The target was a bacterial BFN domain-containing protein.

Target sequence: MVQVELSKIIIDEKRQDQIIVLKEKNGDRQLPIVIGFLEASSIKMKLAGVEPPRPMTHDLLVSTFEGLDAKLERLIIDKMVNNTFHAKLEFKTKGGEIRIIDARPSDGIALAVRTSAAIFVEEDVLKKAAITKIE

Starting minibinder sequence: QSLNEEIFDRAMLIGRILAKDMGLSPSAAYSIARPIFIQIFSRETGNTSEEEALRVYREYEAEARRRQ

Predicted starting complex, target first:
């Protein structure tokens, strides 16, 4: 698997489908992922430092798993099924156990930007779906 | 405008934005838009056939290139 970081987010308030772009930390491949408007808005608000007056869903999720003594270690975008990206949340519990939770990439990224968890993409996913700089 | 054409136009708009931001030629927008189109097509139509999505994409791509 290859470490990536959130490169950009394209939001169009007139459309339902929004785009996030993940970029290889040590390479040139970029992965465009179509996500929903609400998840994109959640990610953008966090990146912009916008603090809502009450915790939103993703804030509540972080408070919930941290309050149960679990730490989000990694987000892994592990496969594409039916033209849809799948992801896994890797948690480390208080006792040091690893727990894997299925997630949408959009929700995983929203949690990763809130917790600074590392983001990874499986090589097969990048080979199938990444944009490469080609002269 | 048909749903498929709307999806294509959306994917191409994003493809052009990303090609410009990445310092790529304008023609790179097509290769960028293709995986975006496939994702949106599945979400909007409920048709999860990659083959069908690609067939539809290439039909609109060919038409767009003829107009250039």
């Amino acid at each position: 698997m290859v470490q990536v970081e959130l490169s950009k987010i394209i939001i169009d308030e007139k459309r339902q489908d929004q785009i996030i772009v993940l970029k290889e930390k040590n390479g040139d491949r970029q992965l465009p992922i179509v996500i929903g408007f609400l998840e994109a808005s959640s990610i953008k608000m966090k990146l912009a430092g916008v603090e809502p007056p009450r915790p939103m869903t993703h804030d509540l999720l972080v408070s919930t798993f941290e309050g149960l003594d679990a730490k989000l270690e990694r987000l892994i975008i592990d496969k594409m099924v039916n033209n849809t990206f799948h992801a896994k949340l890797e948690f480390k519990t208080k006792g040091g156990e690893i727990r894997i939770i299925d997630a949408r990439p959009s929700d995983g990224i929203a949690l990763a930007v809130r917790t600074s968890a590392a983001i990874f993409v499986e090589e097969d996913v990048l080979k199938k779906a990444a944009i490469t700089k080609i002269e | 405008q048909s749903l498929n054409e709307e999806i294509f136009d959306r994917a191409m708009l994003i493809g052009r934005i990303l090609a410009k931001d990445m310092g790529l030629s304008p023609s790179a927008a097509y290769s960028i838009a293709r995986p975006i189109f496939i994702q949106i097509f599945s979400r909007e139509t409920g048709n999860t056939s990659e083959e069908e999505a690609l067939r539809v994409y290439r039909e609109y791509e060919a038409e767009a290139r003829r107009r250039q």

All structures and changes in binding described here were predicted by computation, not measured.

The first trial, R10W in the binder's first helix, was predicted to boost binding. Arginine had formed a salt bridge with target D17 but lay against the similarly positive target R15. Tryptophan rested against target D12 and R15 and hydrogen-bonded to the backbone of D17, while binder E6 gained a salt bridge to R15. Trading charge repulsion for a broad aromatic surface probably helped, although other contacts shifted too. R10W was carried forward.

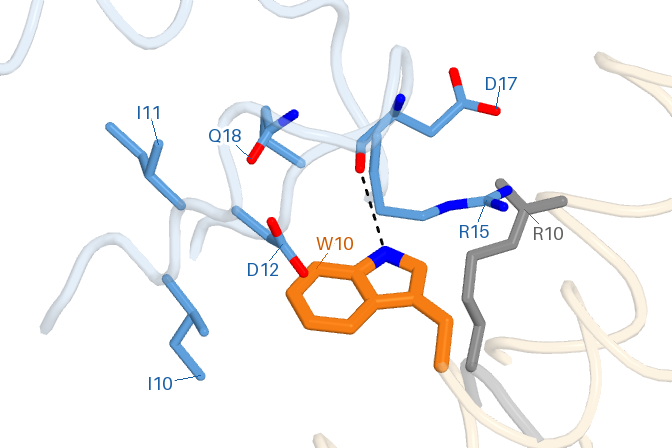
R10W, with the old side chain in gray, the new one in orange and target residues, including D12, R15 and D17, in blue. Only one of the repeated predictions is pictured each time, with dashes for its possible hydrogen bonds; the discussion ignores those that don't recur across predictions.

Added to that design, I14V was also expected to help. Both side chains reached from the first helix to target I10 and I19. With valine present, however, binder W10 gained contact with both of those isoleucines, and binder I36 reached target I19. The smaller hydrophobic residue may have let its neighbors settle closer. This became the best design so far.

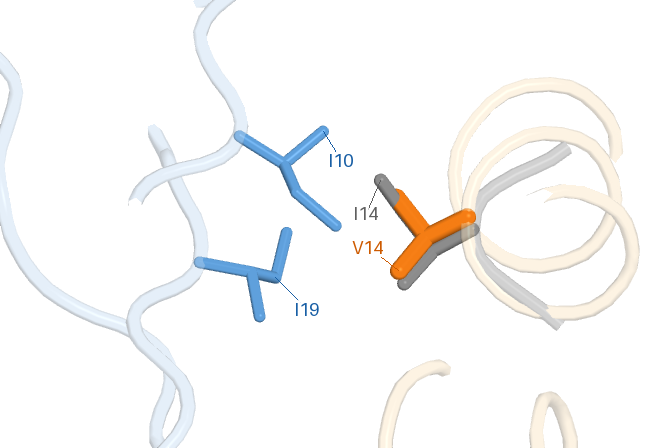
I14V beside target I10 and I19.

D21W, farther along the first helix, left predicted binding about the same. Aspartate's salt bridge with target K8 gave way to tryptophan lying against target K8 and Q30, perhaps an even trade of charge pairing for surface contact. The binder retained D21.

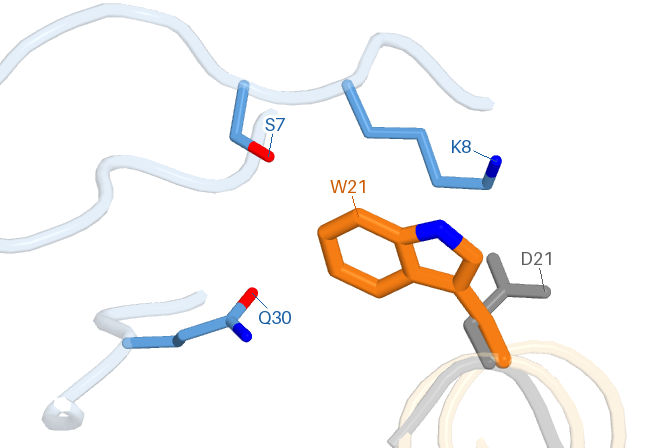
D21W with target S7, K8 and Q30.

In the second helix, Q39I was predicted to be harmless but no improvement. Glutamine had hydrogen-bonded to the backbone of target P32 and V34 and touched V34 and F85; isoleucine kept only the nonpolar contact with V34. Contacts elsewhere came and went, without clearly explaining why losing those bonds cost so little. Q39 stayed.

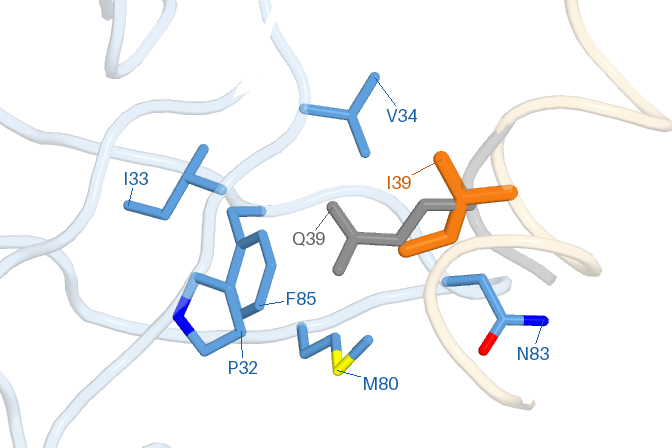
Q39I among target residues including P32, V34 and F85.

V14N made the binder less likely to bind, by the model, than the best design so far. Asparagine still touched target I19 but lost I10. Binder W10 also changed partners, giving up target I10 and its hydrogen bond to the D17 backbone while gaining one to D12. A polar amide probably suited this hydrophobic patch poorly, since isoleucine side chains cannot replace the hydrogen bonds it would make with water. Valine was kept.

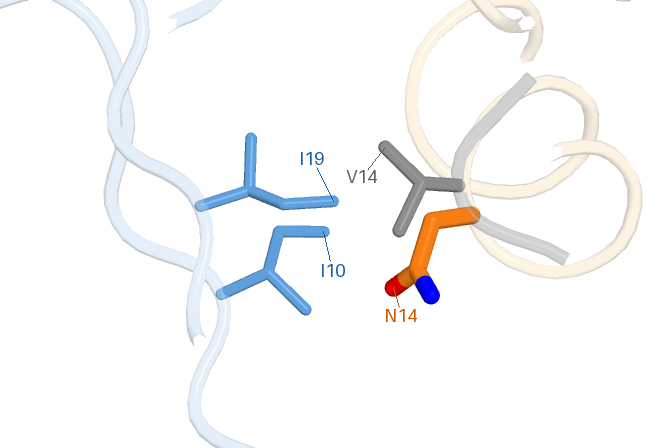
V14N beside target I10 and I19.

The next trial, E44R in the second helix, was predicted to be helpful. Glutamate had made a salt bridge with target R15, but at the price of sitting near the negative target D17. Arginine instead formed a salt bridge with D17, hydrogen-bonded to target Q16 and lay against both. Relief of the charge repulsion was a plausible cause, though this trial alone could not separate it from the new contacts. E44R joined R10W and I14V in the best design so far.

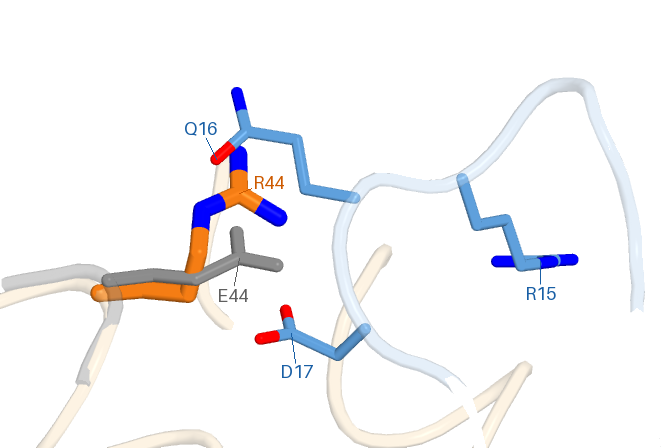
E44R with target R15, Q16 and D17.

S42T, also in the second helix, was expected neither to help nor to hurt. Serine and threonine both carry a hydroxyl, and each hydrogen-bonded to target N83. The extra methyl group found no new partner, and the substitution was not kept.

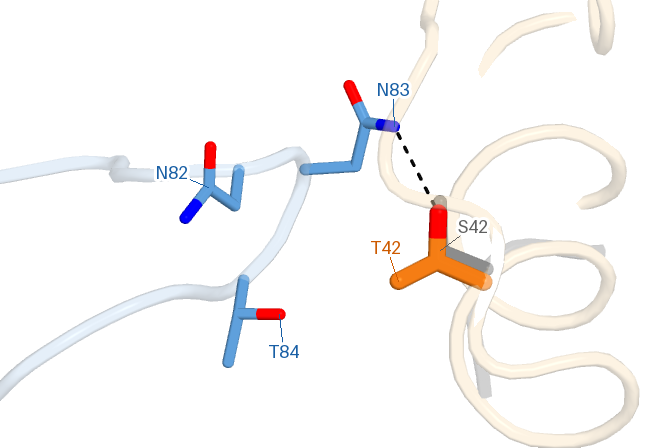
S42T near target N82, N83 and T84.

With E50L in the third helix, the design was about as likely to bind, by the model. Glutamate only grazed target N83, as did leucine, so a hydrophobic side chain apparently had little to bury itself against. E50 remained.

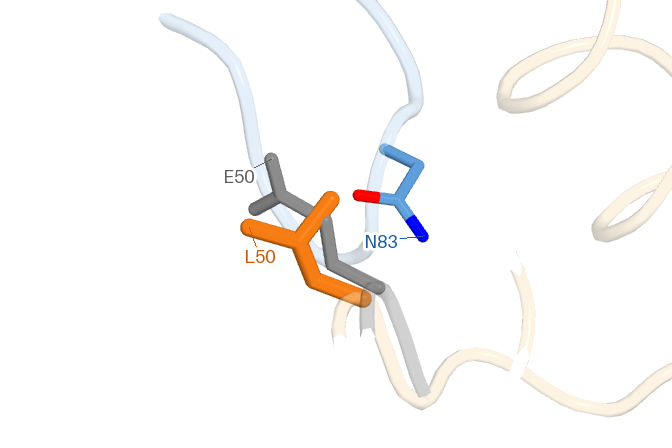
E50L near target N83.

R65V, later in the same helix, was predicted to be neutral and was set aside. Neither residue made a lasting contact with the target, which probably explained why a marked change in charge and shape mattered so little.

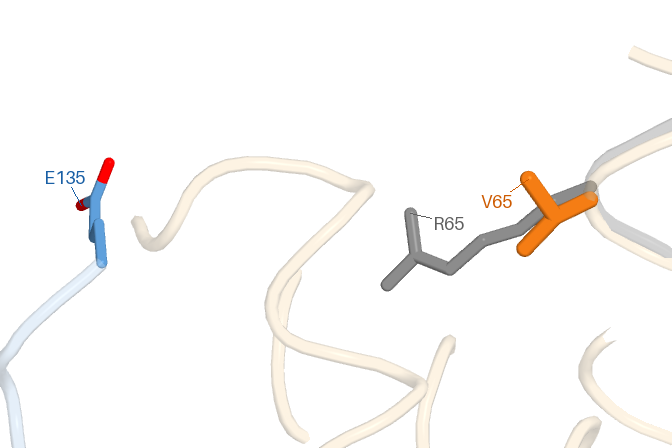
R65V with target E135.

Back in the first helix, L18I brought no appreciable change in predicted binding. Leucine and isoleucine both rested on target I10 and V21, suggesting that this hydrophobic stretch of strand accepted either branching pattern. The binder kept L18.

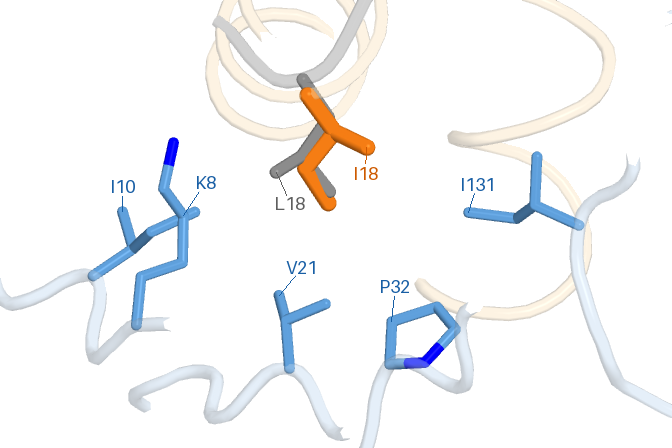
L18I among target residues including I10 and V21.

D21L was expected to make little difference and was not adopted. Leucine stayed against target K8 but could not reproduce aspartate's salt bridge. Together with D21W, this suggested that the bridge was replaceable, perhaps because lysine's long carbon chain also offers a surface for nonpolar contact.

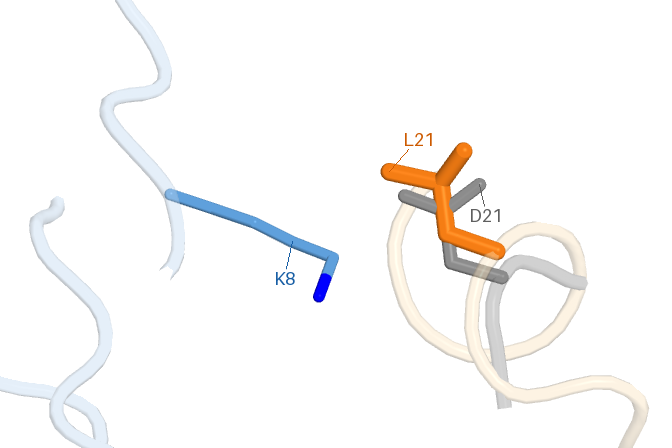
D21L beside target K8.

I40H, in the second helix, was predicted to diminish binding. Histidine touched target D17 and V34, just as isoleucine had, but its neighbors shifted. Binder W10 and I36 both lost target I19, and binder R43 replaced R44 in lying against target D17. The flatter, more polar ring may have disturbed the fit around I19, a cost invisible from its own partners alone. I40 was retained.

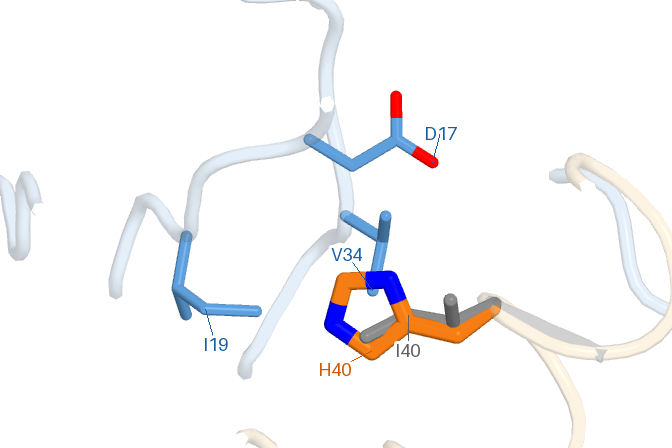
I40H with target D17, I19 and V34.

L24A, in the loop after the first helix, was predicted to be harmless. Leucine had leaned on target K133, whereas alanine touched target I134, and binder M22 lost its contact with target Q30. These contacts seemed to carry little weight. With no gain, L24 stayed.

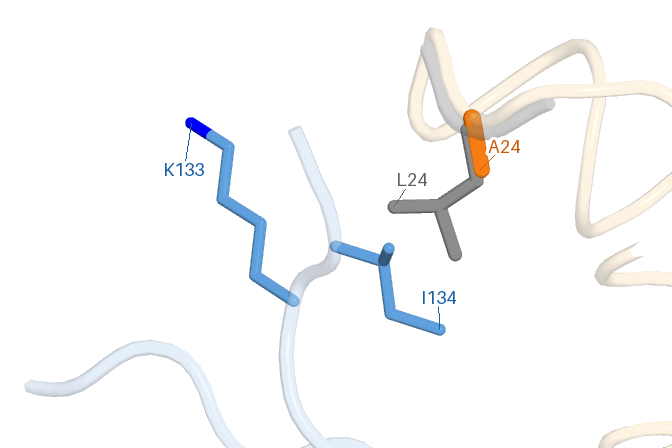
L24A beside target K133 and I134.

In the following loop, S49D left the design no more or less likely to bind, by the model. Serine had only brushed target N83, and aspartate had no consistent partner, so there was probably little to lose. The substitution was not carried forward.

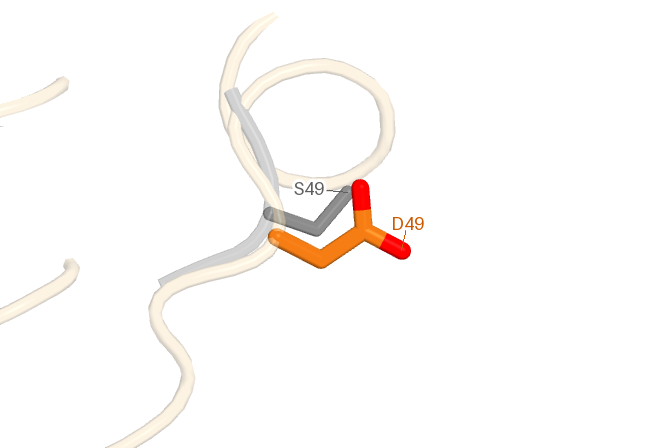
S49D, with no target residue close enough to be drawn.

Neither benefit nor harm was expected from E6S in the first helix. The binder's backbone hydrogen bond to target R15 persisted, and serine added a hydrogen bond of its own to R15. That may have offset the loss of a negative charge near the arginine, or the side chain may simply have mattered little. E6 was kept.

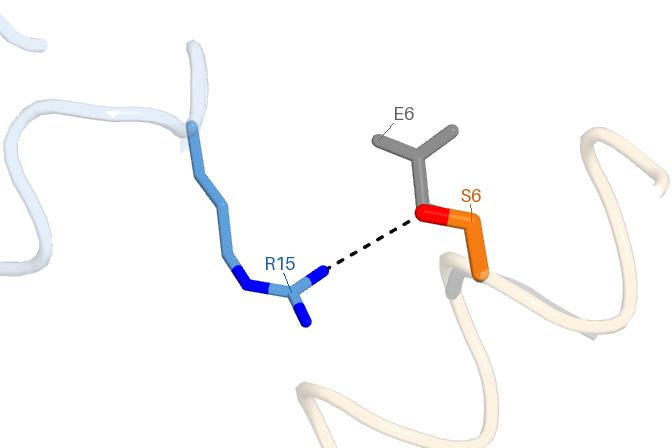
E6S beside target R15.

R44P was predicted to be severely harmful. Arginine had engaged target Q16 and D17, but the proline variant could not be placed reliably on the target, leaving no new contacts to interpret. Proline lacks the backbone amide hydrogen used in helical bonding and restricts the chain's geometry, so distortion of the second helix was a reasonable inference. R44 remained.

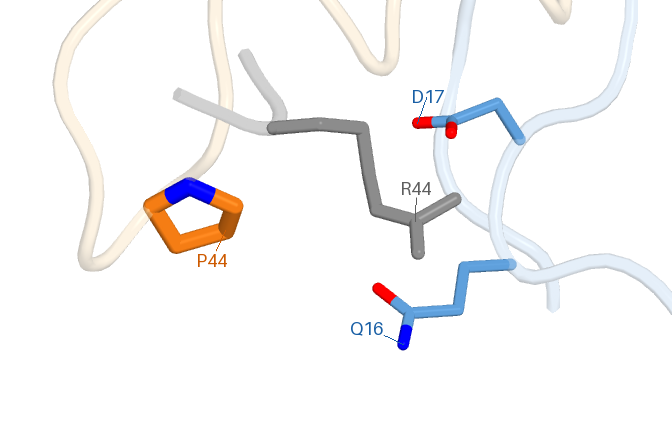
R44P laid onto the earlier design's pose, with target Q16 and D17.

At the same position, R44S was predicted to leave binding roughly unchanged. Serine gave up the hydrogen bond to target Q16 and the salt bridge with target D17, which it scarcely reached. Arginine's contacts therefore appeared dispensable, and the benefit of E44R probably came mainly from removing glutamate's negative charge. Likewise, lost side-chain contacts alone seemed unable to explain the cost of proline. R44S was not adopted.

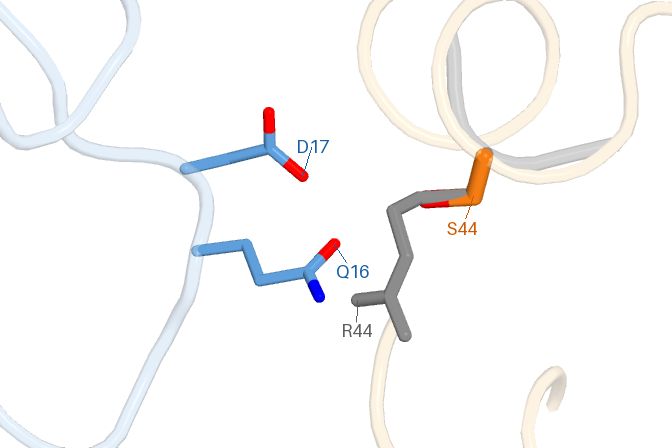
R44S with target Q16 and D17.

The best design overall combined R10W, I14V and E44R. It was far more likely to bind, by the model, than the starting design, and its interface was predicted with confidence.

Final minibinder sequence: QSLNEEIFDWAMLVGRILAKDMGLSPSAAYSIARPIFIQIFSRRTGNTSEEEALRVYREYEAEARRRQ

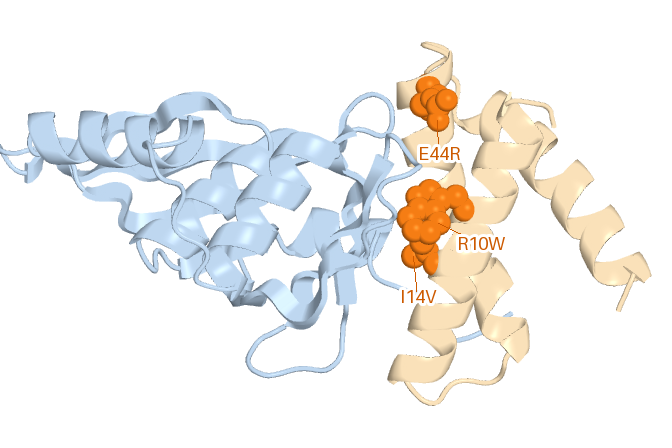
The whole final complex, with the target in pale blue, the binder in pale orange and the side chains that differ from the start as orange spheres.

For this target, the predictions favored a well-fitted hydrophobic surface over its strand residues I10 and I19. On the binder, that meant a large aromatic at position 10, a small nonpolar residue at 14 and isoleucine rather than histidine at 40, with I36 nearby and either leucine or isoleucine at 18. They also favored avoiding like charges around target R15 and D17: neutral tryptophan was preferred to arginine at binder position 10, and arginine or serine suited position 44.

Binder R43 paired with target D17, and binder I38 and T48 met the target's N83 loop, but their importance went untested. The substitutions tried at binder positions 6, 21, 24, 39, 42, 49, 50 and 65 were tolerated without gain. The predictions argued against a polar amide at 14, histidine at 40, a negative charge at 44 and, most strongly, proline at 44.